The target was a winged helix-turn-helix transcriptional regulator from Chloroflexota, possibly a single domain of it.

Target sequence: MNVHTNPENTHEFRILEQIEQDPDATQADLAARLGVAIGTINWYVKRLVSKGHVKVTRLQRRRLRYLITPEGIAEKSRLAVEYVQVSMGMYRATRQVARNLLAEAREAGFNQVEVVGDGDLVDVCRLTCIEQSVPIALENGDGTLPVLRVLGTSVQLEMPDI

Starting nanobody, numbered sequentially along the chain: QVQLVESGGGLVQAGGSLRLSCAASGSTYRLGNAGWYRQAPGKQREVVATSTIQGVTRYADSVKGRFTISRDNDKNTVDLQMNNLKPEDTADYYCRAYASETPYYVIPYWGQGTQVTVSS

Structure prediction before any mutation:
């Protein structure tokens, strides 16, 4: 299962946040902070301005200041809530995938598994094992137990050869 | 604390048979996934046969049709019947089984090993 965050919404949220915190940031500053090209920042800033979320004020001949508007503050809050909702959906979906994979292992005659990987989805898989009364093997296996493997945002079941 | 004790090893002629037995002692727990492993001198330990608590068995290709793993959950034993033995089966044989005192985790236990020598 993959987390599907709209990259456009993520960049817009981060740009609004940076402008709110540092109204004197240049587009070059924003590009460096977000790890994206200046052209990408320019595109998003223009979109935010056209939507009414950001105002542009000229301080001097070549110096611009970006100001978040009340509408921009509201949009930033909406985007933050959407992010939390997507993350909660990801955890619920991961739990369901893990339950299905554990049922597969049980049908093959296994009542214990290994869980490997890094990050929060590993903990979701471990909690699912506890919920399903499937003990977790604590030592590195030699390929004789099923393995729930977390790879990025996905969970897979690897069945043993022997 | 679970202790696994192997028995039944020894010297046998090629083509012969041996039965290895693994008994759990000092434990009131039913053994979970269990298996027999072997290690020849200078080689890595390899899995030979496994048995789930429900009795589903799996075998290494090199022993299929010759070895049979079986278990008795009431006695907490896991046996390996070895037929048509070959010199290349010569190794130390180890029992391994999972058990736990907690509901959430299991750990493997190893026996001390029993020597099998197959002479030609």

All structures and binding outcomes described here came from computation, and none was measured.

Round 1 tested Y104L in the binder's CDR3. Y104 lay against I130, in a target helix, and made a backbone-to-backbone hydrogen bond with target I136. As long as Y104L was included, the binder was predicted to underperform the starting design. Leucine kept both interactions, while binder N33 traded its contact with target L145 for hydrogen bonds to N111 and Q112. The aromatic ring may have covered I130 better, but the contacts did not settle the cause.

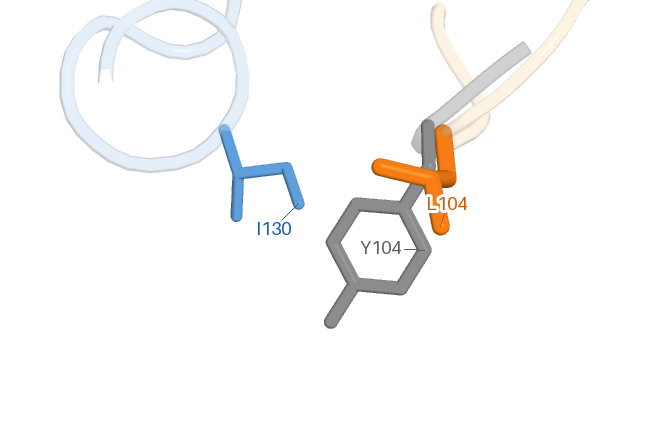
Y104L beside target I130, with the old side chain in gray, the new one in orange and target residues in blue. Throughout, dashed lines are the polar contacts of just the one model drawn; the text counts only contacts that most of the models share.

Round 2 tried V106T, also in CDR3. V106 rested against target Q112, P135 and A137, and its backbone paired with those of I136 and L138. When introduced into this binder, V106T had essentially no effect on predicted binding, and it was not kept. Threonine preserved the backbone pairing and the A137 contact but let go of Q112 and P135. Elsewhere, binder N33 and R96 gained hydrogen bonds and Y37 lost its bond to target D142, so gains and losses may have cancelled.

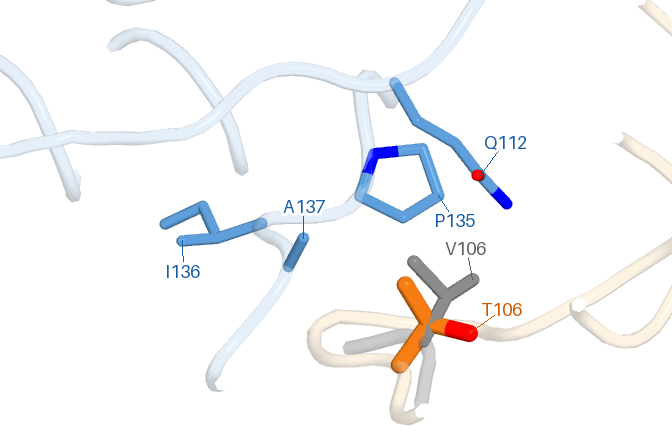
V106T with target Q112, P135, I136 and A137.

In round 3 the replacement was T52L, in CDR2. T52 sat against the target loop residues G109 and F110 and hydrogen-bonded to the G109 backbone. Swapping in T52L left the binder a weaker predicted binder of the target. Leucine still touched both residues but had no hydroxyl for the hydrogen bond, which was the likely cost. Binder T50 also lost contact with target T144.

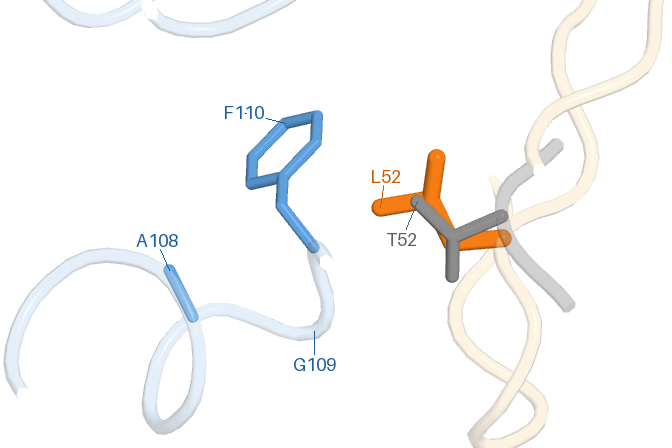
T52L with target A108, G109 and F110.

Round 4 combined G32L/V56Y/R96S/Y98S. G32 in CDR1 only grazed target Q112, as V56 in CDR2 did A108 and G109. In CDR3, R96 formed a salt bridge with target D142, and Y98 lay on A137 and L145. The prediction for the set: a far worse binder. It could not be placed on the target with confidence. Small serines could supply neither the charge of R96 nor the broad ring of Y98, a plausible explanation, though the blame could not be assigned to one replacement.

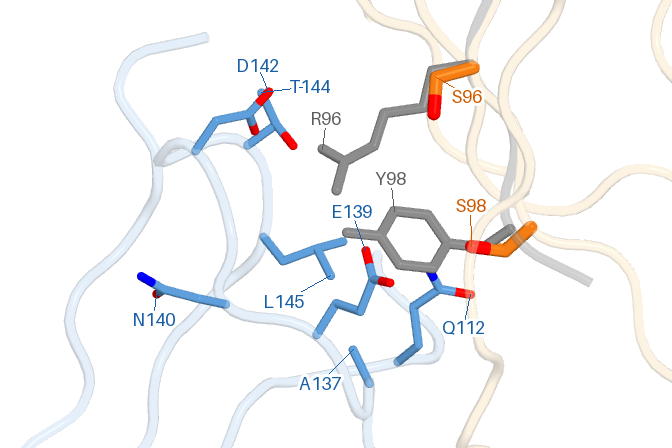
Y98S and R96S laid onto the earlier design's pose, near target A137, D142 and L145.

Round 5 tested I53S in CDR2, where the isoleucine had only brushed target N111. With I53S, the predicted affinity of the binder for the target rose. Serine formed a hydrogen bond to N111, although framework residue V47 lost contact with target T144. A small hydroxyl-bearing side chain probably suited the polar asparagine better than a hydrocarbon did. The I53S variant became the best design so far and the basis for what followed.

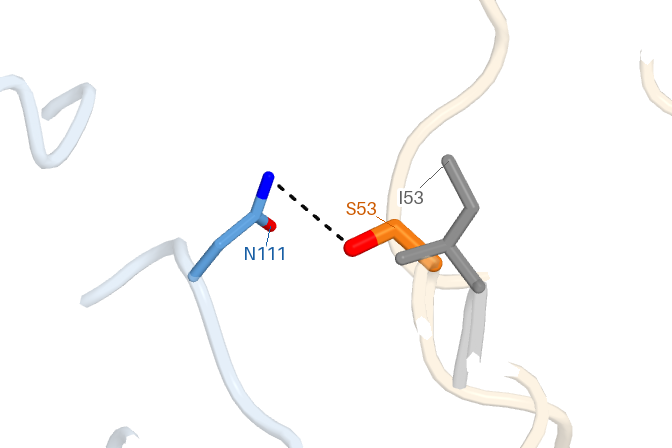
I53S beside target N111.

Round 6 tried V106I, at the valine that nestled against target Q112, P135 and A137 and paired its backbone with I136 and L138. As long as V106I was the only addition, the binder was expected to underperform the best design so far. Isoleucine made the same contacts as valine, so they offered no explanation. Its extra carbon reached no new partner in this setting.

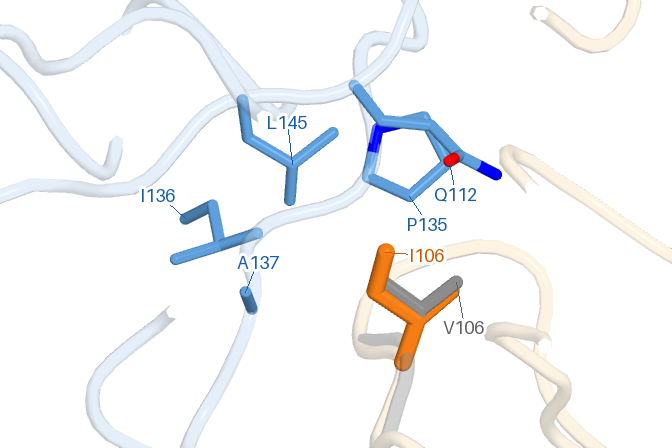
V106I among target Q112, P135, I136, A137 and L145.

Round 7 brought together N33T/R58Q/Y59L/V106M. At this stage N33, in CDR1, hydrogen-bonded to target Q112 and T144 and touched L145. In CDR2, R58 lay on target F110 and I162, while Y59 hardly reached I162. V106 held its place along target residues 135 to 138. When introduced into this binder, the set severely impaired predicted binding, and no reliable pose emerged. Disturbing contacts in all three CDRs at once may have been too much, but the individual effects could not be separated.

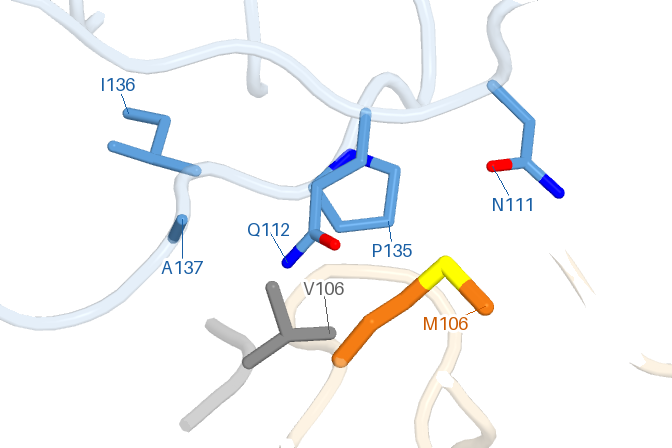
V106M with target N111, Q112, P135, I136 and A137.

Round 8 took G32L alone, at the CDR1 glycine that skimmed target Q112. Swapping in G32L left the binder weaker in the prediction. The leucine did settle against Q112, and so did binder Y98, so the added contact brought no benefit. Glycine may have allowed a loop shape that leucine disfavored, or the polar glutamine may have been a poor partner for a greasy side chain.

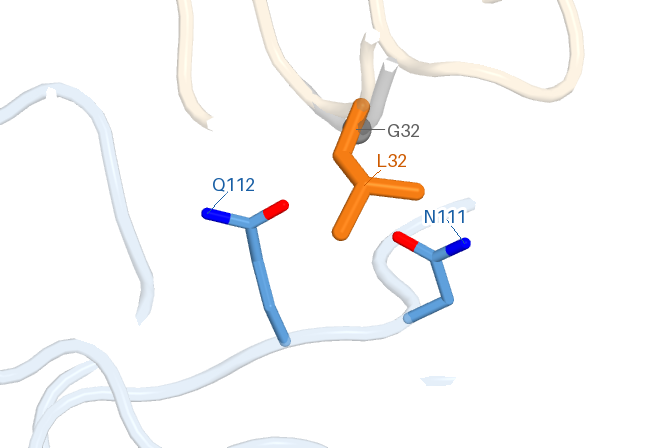
G32L beside target N111 and Q112.

In round 9 the replacement was Q54A, at a CDR2 glutamine that touched target G109. The computed result for Q54A: no real change in binding. Alanine maintained the G109 contact, which suggested that the outer part of the glutamine contributed little. The best design so far retained Q54.

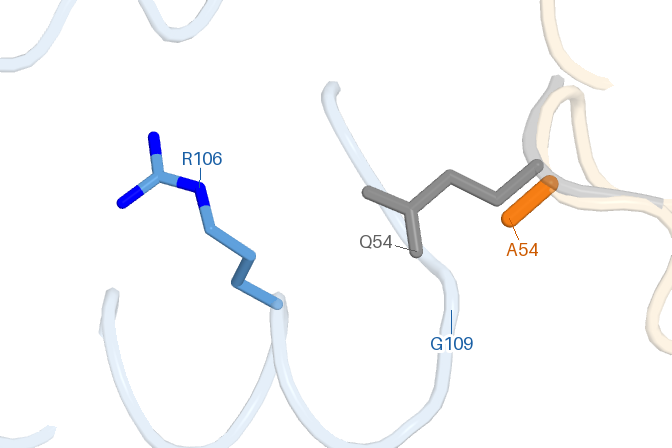
Q54A with target R106 and G109.

Round 10 tested T50R/V56I/R58F/I107L. In CDR2, T50 contacted target T144 and I162, V56 lay at the fringe of A108 and G109, and R58 rested on F110 and I162. In CDR3, I107 lightly touched target E139. With these replacements, the modelled affinity fell. L107 made contact with L138 and E139, and I56 remained peripheral, but R50 lost I162 and F58 lost F110. Binder V47 and T52 also lost their packing against target I162 and G109, respectively. The bulkier arginine at 50 could have loosened this side of the interface, although it was never tested alone.

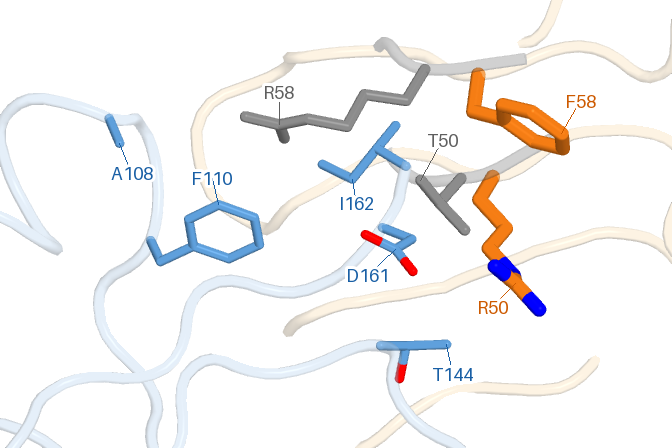
R58F and T50R with target F110, T144 and I162.

Round 11 combined Y59T/R96E/Y98F/Y104D. Y59 was at the edge of target I162, and R96 formed the D142 salt bridge and a hydrogen bond to the N140 backbone. Y98 covered target A137 and L145, and Y104 lay on I130 with its backbone bonded to I136. As long as this set was included, the binder was predicted to fall far short of the best design so far. No dependable pose was found. Glutamate at 96 would have faced the like-charged D142, and aspartate at 104 the hydrophobic I130. Both were plausible liabilities, though neither was isolated.

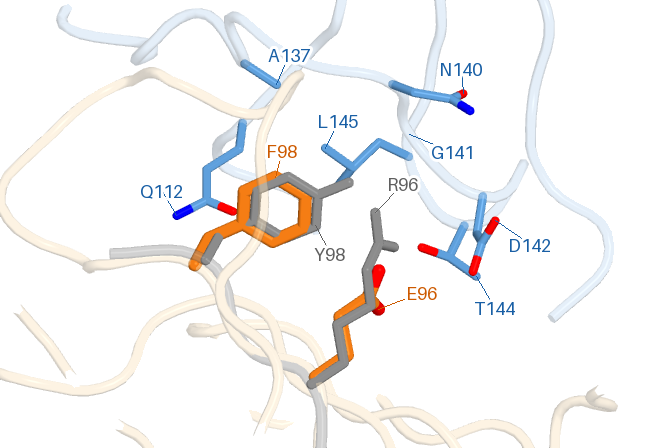
Y98F and R96E laid onto the earlier design's pose, near target A137, N140, D142 and L145.

Round 12 tried T52V, at the threonine that touched target G109 and F110 and bonded to the G109 backbone. When introduced into this binder, T52V impaired predicted binding. Valine kept the packing and lost the hydrogen bond. Since valine is close to threonine in size and shape, this result, together with T52L, pointed to the hydroxyl as the useful feature.

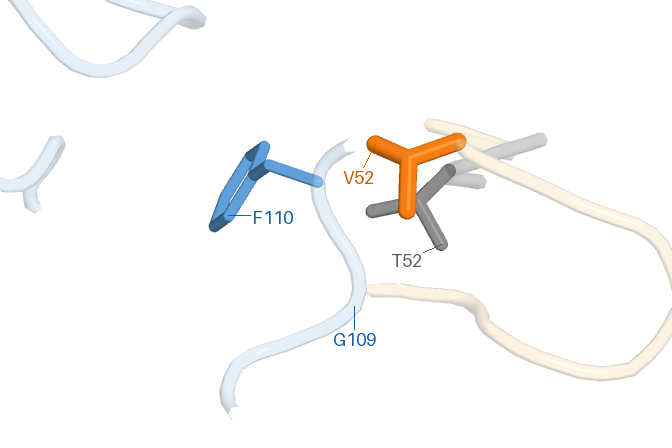
T52V beside target G109 and F110.

Round 13 tested Y98I, replacing the CDR3 ring that lay across target A137 and L145. Swapping in Y98I left a much weaker predicted binder, for which no trustworthy pose could be modelled. Hydrophobic character alone was apparently insufficient here. The shorter, branched isoleucine may have failed to fill the ring's space or to support the shape of CDR3.

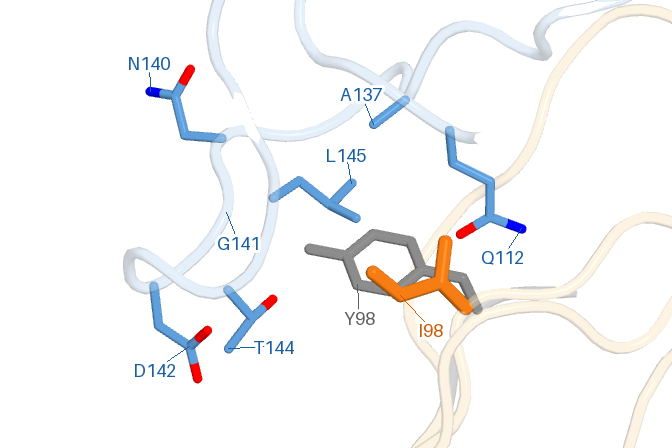
Y98I with nearby target residues, including Q112, A137 and L145.

Round 14 introduced Y29K/A34V/V106I/P108R. Y29 and A34, in CDR1, had no consistent contact with the target. V106 sat against target Q112, P135 and A137, and P108 in CDR3 touched E139. The prediction for this combination: a better binder. R108 formed a salt bridge and a backbone hydrogen bond with E139, and also bonded to the N140 backbone. I106 kept the backbone pairing and added packing on I136, while K29 and V34 stayed off the target. Binder R96 gained a hydrogen bond to target T144, and Y98 lost A137.

A positive charge suited this acidic loop, and V106I alone had been unfavorable, so P108R was the likeliest source of the gain. It was not isolated, however, and the CDR1 replacements could have acted indirectly. All four were carried into the new best design so far.

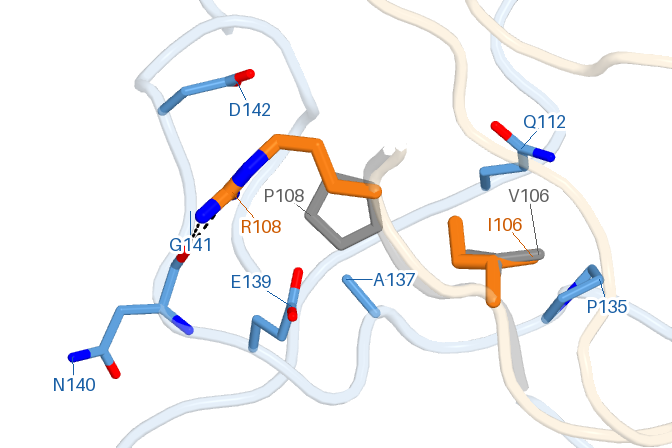
V106I and P108R with target Q112, P135, A137, E139 and N140.

Round 15 tested R58G/R96H/Y98R/Y104R. R58 had been lying on target F110 and I162, R96 bonding to D142 and T144, Y98 touching L145, and Y104 meeting I130 and the I136 backbone. With these replacements, the predicted affinity fell sharply. The binder took up a different pose, in which H96 bonded to target E104, the R104 backbone paired with target D161, and G58 and R98 had no lasting contact. Losing the salt bridge and both aromatic rings together probably removed too much support for the original arrangement.

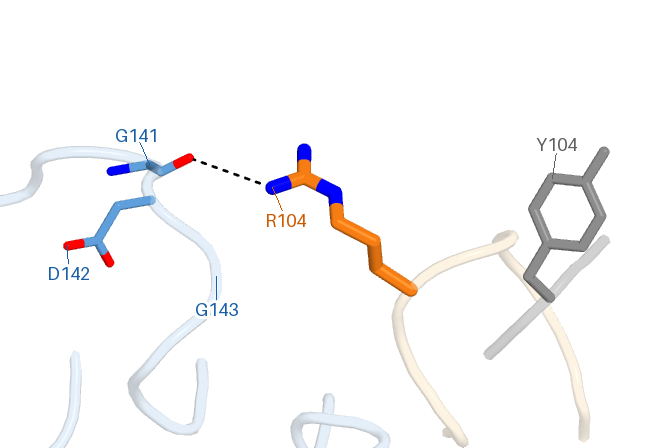
Y104R, with the old binder laid onto the new pose, near target G141, D142 and G143.

The best design overall was that of round 14, carrying Y29K/A34V/I53S/V106I/P108R. It was predicted to bind far better than the starting nanobody, although confidence in its modelled interface was only moderate.

Final sequence: QVQLVESGGGLVQAGGSLRLSCAASGSTKRLGNVGWYRQAPGKQREVVATSTSQGVTRYADSVKGRFTISRDNDKNTVDLQMNNLKPEDTADYYCRAYASETPYYIIRYWGQGTQVTVSS

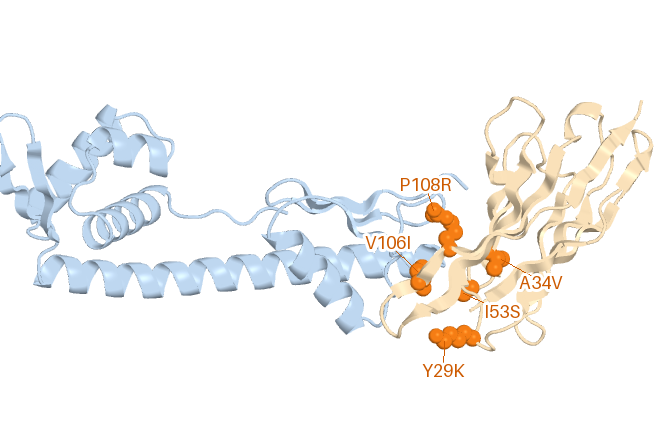
The final complex, with the target in pale blue, the binder in pale orange and the side chains that differ from the start as orange spheres.

The predictions favored a CDR3 whose backbone paired with target I136 and L138 through binder positions 104 and 106. Tyrosine was preferred over leucine at 104, against target I130, and over isoleucine at 98, against L145. Position 106 accommodated compact, beta-branched side chains, with isoleucine appearing in an improved design only alongside other replacements. The acidic target loop appeared to suit arginines, at 96 for D142 and at 108 for E139, though neither was tested singly.

In CDR2, the predictions favored small hydroxyl side chains: threonine at 52 for the target G109 backbone and serine at 53 for N111. The best design also kept T50 and R58 against target T144, F110 and I162, while position 54 tolerated alanine. The changes to avoid were purely hydrophobic side chains at 52 or 53, leucine in place of G32, loss of the ring at 98 or 104, and combinations that removed R96 along with its neighboring contacts.